Researcher: The target is the C-terminal CoA carboxyltransferase domain of the beta4 subunit of biotin-dependent long chain acyl-coenzyme A carboxylase, from Mycobacterium tuberculosis.

Its sequence is: GHDLELDSIVPDSDNMAYDMHEVLLRIFDDGDFLDVAAQAGQAIITGYARVDGRTVGVVANQPMHMSGAIDNEASDKAARFIRFSDAFDIPLVFVVDTPGFLPGVEQEKNGIIKRGGRFLYAVVEADVPKVTITIRKSYGGAYAVMGSKQLTADLNFAWPTARIAVIGADGAAQLLMKRFPDPNAPEAQAIRKSFVENYNLNMAIPWIAAERGFIDAVIDPHETRLLLRKSMHL

The starting minibinder, 81 residues long, is: RSREERNLQPKQQRGFAEIFNVVDRLPATLVGMRERGEDAEEVFEAGSPTLKKELRAIETTQEQFNRFRALLYAEVFGEDR

Predicted complex (target, then binder):
């Protein structure tokens, strides 16, 4: 039926953009999604929808805007939206496809997210139910704030296309290269390239995240609407 | 029982979305007033008749209203803007 269209919306290449609204319109009741603050912080979509007749607040990345990378304006918008929804006892649904925070939104020296702190605290401190669906990319600090288990999400699902990595492939490769006598040597660089390709294809897949307890299930896209409805009865 | 208490009617949901749009814009509006030398805190404390009407239309509880006002005050007058 209509749910089978979800199987084809997301491009095979994780560098190709799509409009996340195409997903949102197909996983909520009646195909209804009400954008709020749509002209600001466009890398994150905030809005309201219904799941089995119940109002939910939606926080979603937008691959059509900066590939879904989270800038300061989007981060602050998300934080306000989460806190406002929590204040009114509105449960939250996160829909994830992001390569991370933009440079300057996080500090690289120690891996601490300095610019996304308001977003992080909003997620942690929200007491409402939180359900997360990872569509494609979910990396680094952006993984954490987009409704991760570590920051108190109640249910986390991932599509088979998901790529979930707390440390991105380049970061993991940098750690690997420290073990080489000369990391700039051609043979070391070839190993690095192979490692990054393997990491993205085999280690960031959602079944690894499921084994580590970061997500509750890998689900088919067409199951998403039914699982969201079931989640609202818990 | 709390899950049933959070179910808003479709018209209430639209009103709720409109309240957020006001909340998202209000801090910048009041900061602009302060930069012009206007008494933003007095305006904030007096409240917005439009916002009050919308909050009533979605049947906001006193506890929800108190949490909302505290968050909005912190957004406008807190050190982290």
């Amino acid at each position: 039926g209509h749910d089978l269209e979800l199987d084809s919306i997301v491009p095979d290449s994780d560098n190709m953009a799509y409009d996340m609204h195409e997903v949102l319109l197909r996983i909520f009741d009646d195909g209804d999604f009400l954008d709020v603050a749509a002209q600001a912080g466009q890398a994150i979509i905030t809005g309201y929808a219904r799941v089995d007749g119940r109002t939910v607040g939606v926080v979603a990345n937008q691959p059509m805007h900066m590939s879904g990378a989270i800038d300061n304006e989007a981060s602050d918008k998300a934080a306000r939206f989460i806190r406002f929804s929590d204040a009114f006892d509105i449960p939250l649904v996160f829909v994830v496809d992001t390569p991370g925070f933009l440079p300057g939104v996080e500090q690289e020296k120690n891996g601490i997210i300095k610019r996304g702190g308001r977003f992080l605290y909003a997620v942690v401190e929200a007491d409402v139910p939180k359900v997360t669906i990872t569509i494609r990319k979910s990396y680094g600090g952006a993984y954490a704030v987009m409704g991760s288990k570590q920051l108190t999400a109640d249910l986390n699902f991932a599509w088979p296309t998901a790529r979930i990595a707390v440390i991105g492939a380049d970061g993991a490769a940098q750690l690997l290269m420290k073990r080489f006598p000369d990391p700039n040597a051609p043979e070391a660089q070839a190993i690095r390239k192979s490692f990054v390709e393997n990491y993205n294809l085999n280690m960031a897949i959602p079944w690894i995240a499921a084994e580590r307890g970061f997500i509750d299930a890998v689900i088919d896209p067409h199951e998403t609407r039914l699982l969201l409805r079931k989640s609202m009865h818990l | 029982r709390s899950r049933e208490e959070r179910n808003l009617q479709p018209k209430q949901q639209r009103g709720f979305a409109e309240i957020f749009n006001v909340v998202d814009r209000l801090p910048a509006t009041l900061v602009g007033m302060r930069e012009r030398g206007e008494d933003a805190e007095e305006v904030f404390e007096a409240g917005s008749p439009t916002l009050k009407k919308e909050l009533r239309a979605i049947e906001t509880t006193q506890e929800q209203f108190n949490r909302f006002r505290a968050l909005l005050y912190a957004e406008v007058f807190g050190e982290d803007r």

What is the site like?

Modeller: It spans target strands around Tyr48 and Arg50, neighbouring loops, and a helical surface bearing Arg80, Phe84 and Phe88. Every structure here is computed, and every binding outcome is inferred from those models rather than measured.

Researcher: The starting design is our baseline. Would D24E, in the binder's first helix, tighten or loosen the grip?

Modeller: The baseline has no reliably predicted position on the target, so Asp24, like its other residues, has no assignable contacts. Neither, likely. Lengthening this acidic side chain leaves the placement uncertain, and the baseline stays.

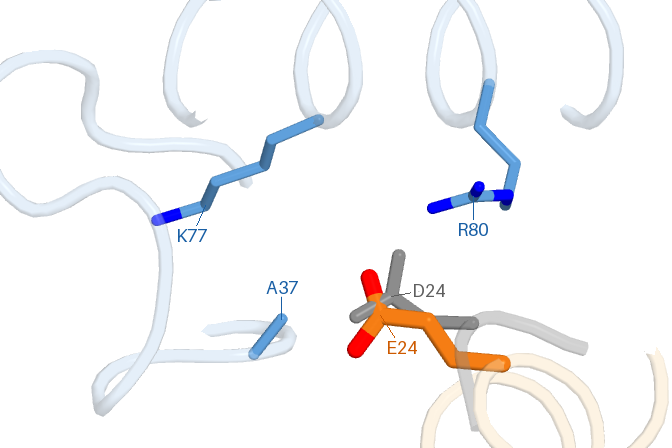
D24E is shown with target Ala37, Lys77 and Arg80, the old side chain in gray, the new in orange and the target's residues in blue. Here and below, any dashes link polar atoms that lie close in one sampled model; the text counts only contacts that most of the models share.

Researcher: Does combining F16H in the first helix, I58M in the second and R81W at the tail compromise binding?

Modeller: Yes, it is predicted to. The mutant has no dependable pose either, so I can't single out a mutation.

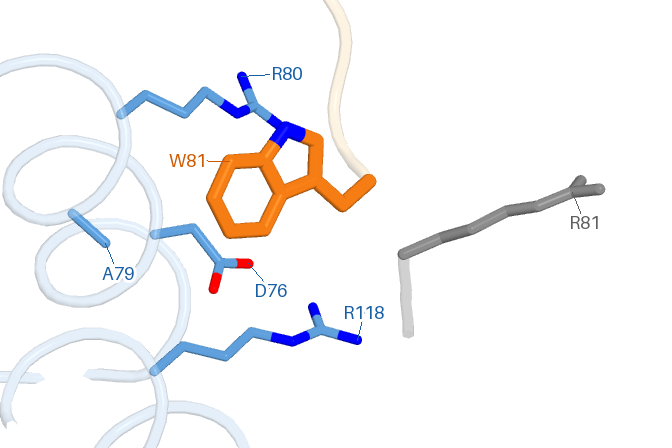
R81W is shown with target Asp76, Ala79, Arg80 and Arg118.

Researcher: Is a mutant with R3I and F16W in the first helix, plus I58F, worth synthesizing for tighter binding?

Modeller: No, it is expected to bind worse. The added hydrophobic bulk brings no settled interface.

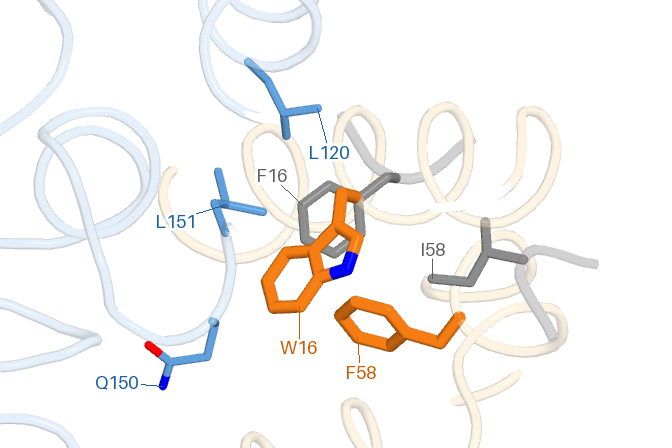
F16W and I58F are shown with target Leu120, Gln150 and Leu151, the old binder overlaid on the new pose.

Researcher: Does binding rise after R6V, early in the first helix?

Modeller: No, predicted binding falls. Valine branches close to the backbone and may suit the helix poorly, but no trustworthy contacts support an explanation.

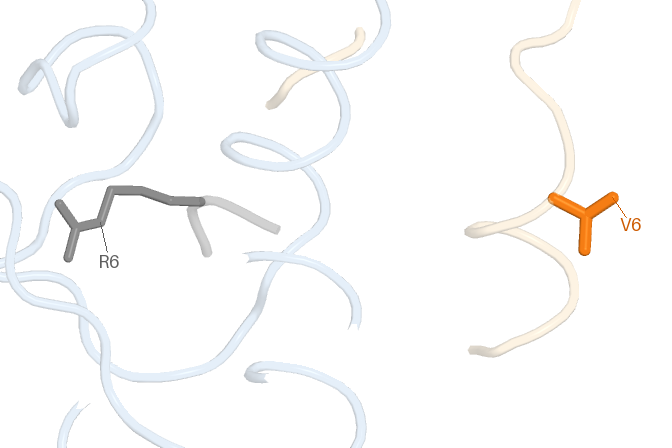
R6V is shown with the old binder overlaid on the new pose and no target residue in range.

Researcher: How would you tag R3V with A17Y, both in the first helix: better, worse or tie?

Modeller: Worse, by prediction. The docking remains unresolved, and the two effects can't be separated.

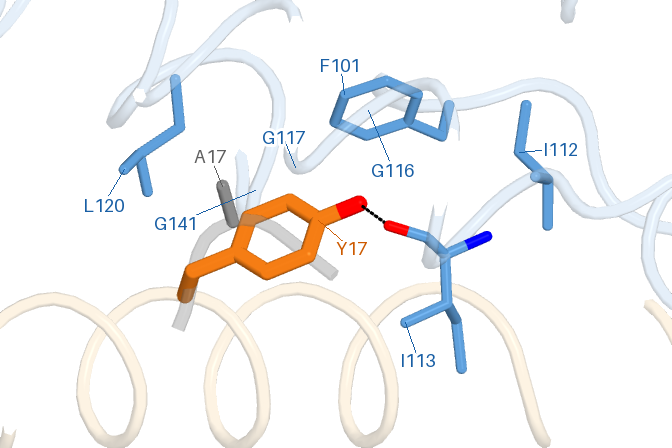
A17Y is shown in overlay with target residues including Phe101, Ile112, Ile113 and Leu120.

Researcher: Does K53E, in the second helix, sacrifice binding strength?

Modeller: Yes, modelled strength drops. It reverses a charge, but without a credible pose I can't say why that matters.

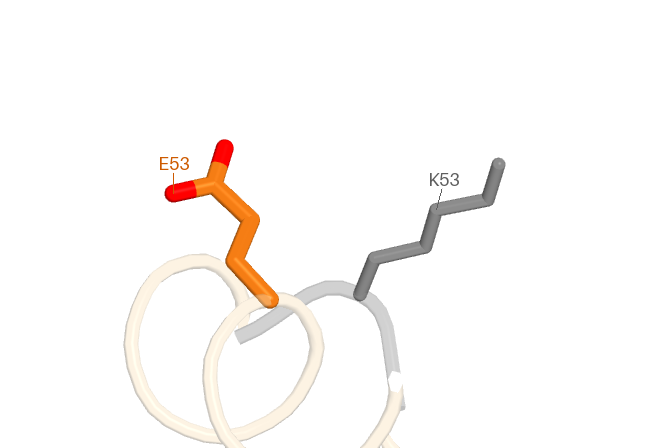
K53E is shown in overlay, with no target residue near enough to draw.

Researcher: Would R3Y with Q13N, both in the first helix, tighten or loosen the grip?

Modeller: Neither, the predictions suggest. This mutant also lacks a clear placement, and the starting design remains the baseline.

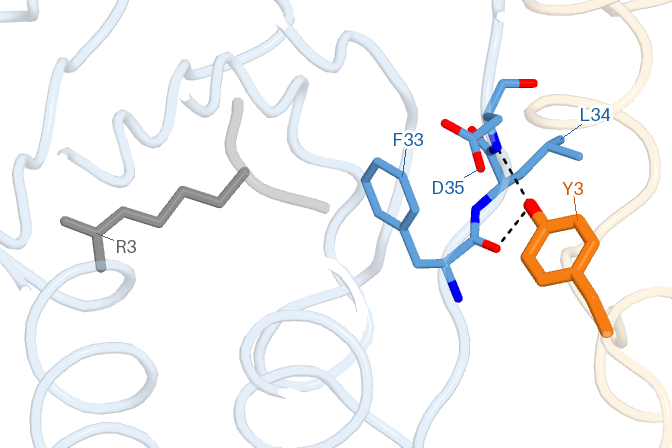
R3Y is shown in overlay with target Phe33, Leu34 and Asp35.

Researcher: Does R6L, together with Q62R in the third helix, compromise binding?

Modeller: Yes, computed binding suffers. There are no reliable contacts to explain it, and either mutation could be responsible.

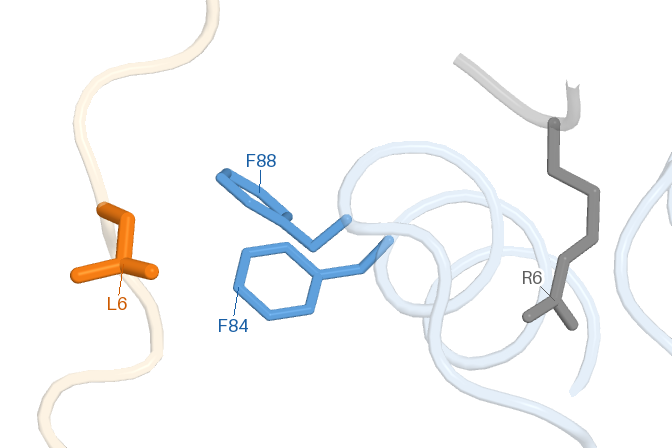
R6L is shown in overlay with target Phe84 and Phe88.

Researcher: Is D24E paired with P27Y, about a turn further along the first helix, worth synthesizing?

Modeller: Yes, likely worth it: predicted binding improves, and this becomes the baseline. The binder now has a defined pose, in which its Glu24 forms a salt bridge with target Arg80 and its Tyr27 rests against the same arginine. D24E alone made no clear difference, so P27Y seems to matter, by itself or in partnership. Removing proline may steady the helix, while an aromatic ring suits arginine's flat, charged end.

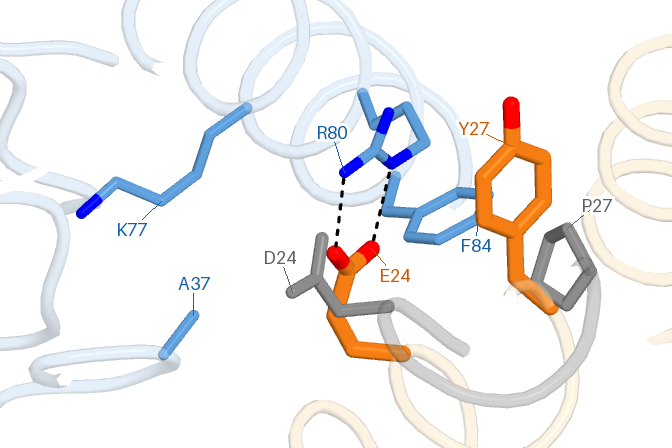
D24E and P27Y are shown with target Ala37, Lys77, Arg80 and Phe84.

Researcher: On that baseline, does binding rise after R1M?

Modeller: Arg1, at the binder's tip, has no lasting contact with the target. Predicted binding stays flat, so the mutation isn't kept. Met1 finds no steady partner either. Elsewhere, binder Gln13 gains a hydrogen bond to target Thr55 and binder Phe20 meets target Arg80, while binder Phe16 loses touch with target Ile90. Those shifts may cancel.

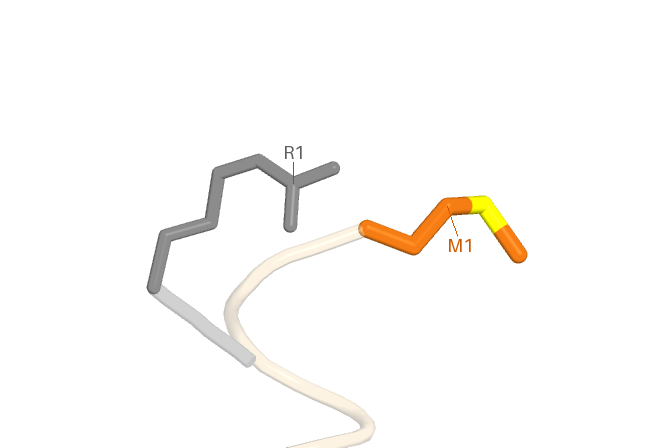
R1M is shown in overlay, with no target residue close enough to appear.

Researcher: Better, worse or tie for A17W?

Modeller: Binder Ala17 only grazes target Val36 and Tyr48. Worse, in the model, and the pose becomes uncertain. Tryptophan is probably too large where the helix runs close to the target. The earlier mutant containing A17Y fits that reading, though it carried another mutation.

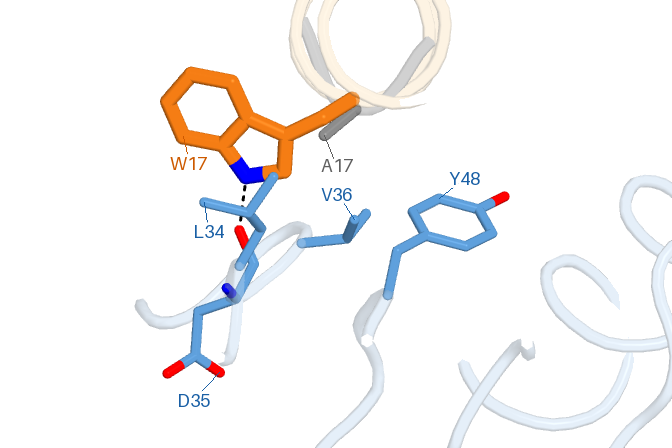
A17W is shown with target Leu34, Asp35, Val36 and Tyr48.

Researcher: Does combining R1M, P10K and R56A sacrifice binding strength?

Modeller: Pro10, in the binder's first helix, just brushes target Arg50, while binder Arg1 and second-helix Arg56 have no steady partners. No, predicted strength improves, and all three mutations enter the baseline.

Binder Lys10 now lies against target Arg50, and binder Met1 against target Gly53. Binder Gln9 gains packing with target Gly53 and Arg54 and a backbone hydrogen bond to target Thr55, which binder Leu8 no longer touches. Binder Ala56 stays out of contact. Replacing another helical proline may let this end settle against the target's strands. That is only an inference: R1M alone was neutral, and neither other mutation appears by itself.

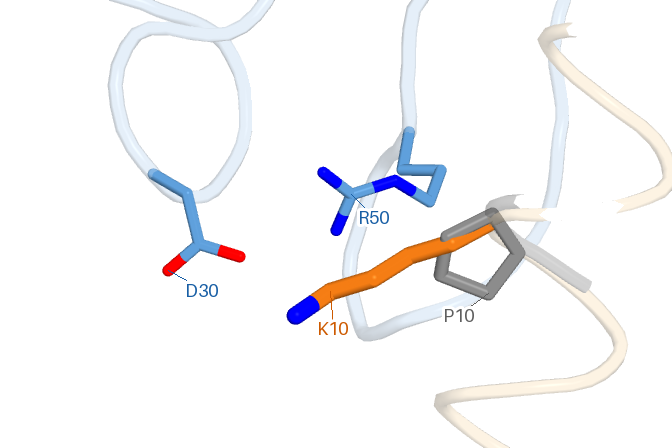
P10K is shown with target Asp30 and Arg50.

Researcher: Would Y27E, I58R and R67H together tighten or loosen the grip?

Modeller: Binder Tyr27 leans on target Arg80, and binder Ile58 has no persistent target contact. Arg67, in the binder's third helix, packs against target Ala87 and forms a salt bridge with target Asp89. The mutations are predicted to loosen the grip greatly, leaving no dependable pose.

Glutamate removes the aromatic ring, histidine is shorter than arginine and mostly uncharged, and a charge at position 58 might disturb the binder's own fold. Any of these could contribute.

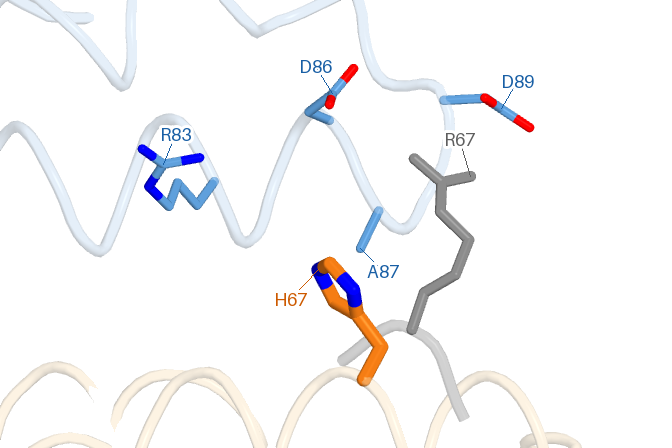
R67H is shown with target Arg83, Asp86, Ala87 and Asp89.

Researcher: Does R6L alone compromise binding relative to the baseline?

Modeller: Binder Arg6 makes no stable contact with the target. No, it's a large predicted improvement, and it is carried forward. Binder Leu6 packs against target Gly53, whose lack of a side chain leaves backbone for a nonpolar group to cover. Losing a positive charge near target Arg50 and Arg54 may also help.

Both R6V and the R6L mutant with Q62R fared worse on the starting design. The benefit therefore probably depends on this end of the helix already being seated, though valine's shape and Q62R cloud the comparison.

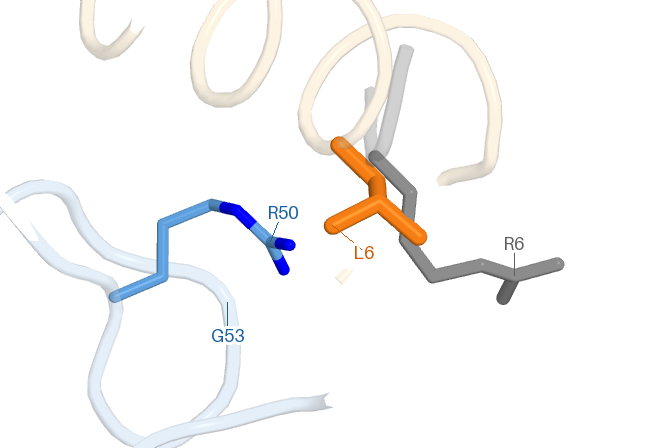
R6L is shown with target Arg50 and Gly53.

Researcher: Is the F16E mutant worth synthesizing if I want tighter binding?

Modeller: Binder Phe16 nestles among target Tyr48, Phe88 and Ile90. No, the mutant is expected to bind far worse, and its placement becomes unreliable. Glutamate would remove the ring's packing and push a charge into a hydrophobic patch. Histidine and tryptophan here also appeared in poorer mutants, although alongside other mutations.

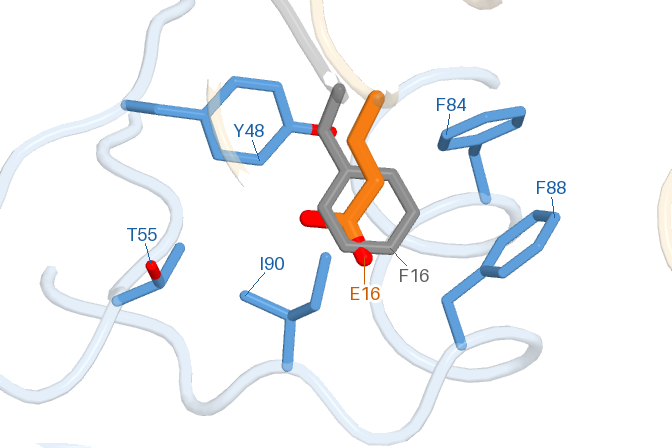
F16E is shown with target Tyr48, Thr55, Phe84, Phe88 and Ile90.

Researcher: Which design ranks best overall?

Modeller: The one carrying R1M, R6L, P10K, D24E, P27Y and R56A. It is predicted to bind far better than the start, with a confidently modelled interface.

Its sequence is: MSREELNLQKKQQRGFAEIFNVVERLYATLVGMRERGEDAEEVFEAGSPTLKKELAAIETTQEQFNRFRALLYAEVFGEDR

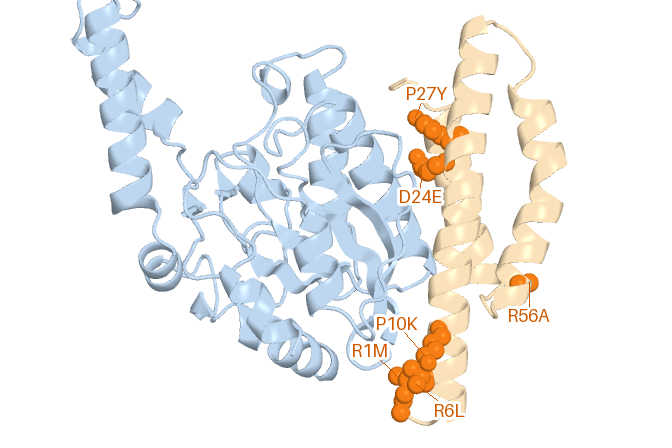
The whole final complex is shown with the target in pale blue, the binder in pale orange and the side chains that differ from the start as orange spheres.

Researcher: So what does this target want from a binder?

Modeller: The predictions favor a hydrophobic centre. Binder Phe16 sits on target Tyr48, Phe88 and Ile90, binder Phe20 on target Val36, Phe81 and Phe84, and binder Phe68 on target Phe84 and Phe88. Of those binder rings, only Phe16 is probed by mutation.

Along the first helix, they favor leucine at position 6 against target Gly53, a helix-friendly residue such as lysine at 10, and a small side chain at 17. An acid at 24 and an aromatic ring at 27 together engage target Arg80.

Polar contacts surround that centre. Binder Gln9, Gln13 and Asn21 hydrogen-bond to the target's backbone, while binder Arg67 and Glu75 pair with target Asp89 and Arg118 respectively, though their individual worth is untested.

The predictions argue against a charge at binder position 16, bulk at 17 and, more tentatively, prolines in the contacting helix or giving up the ring at 27 and the arginine at 67.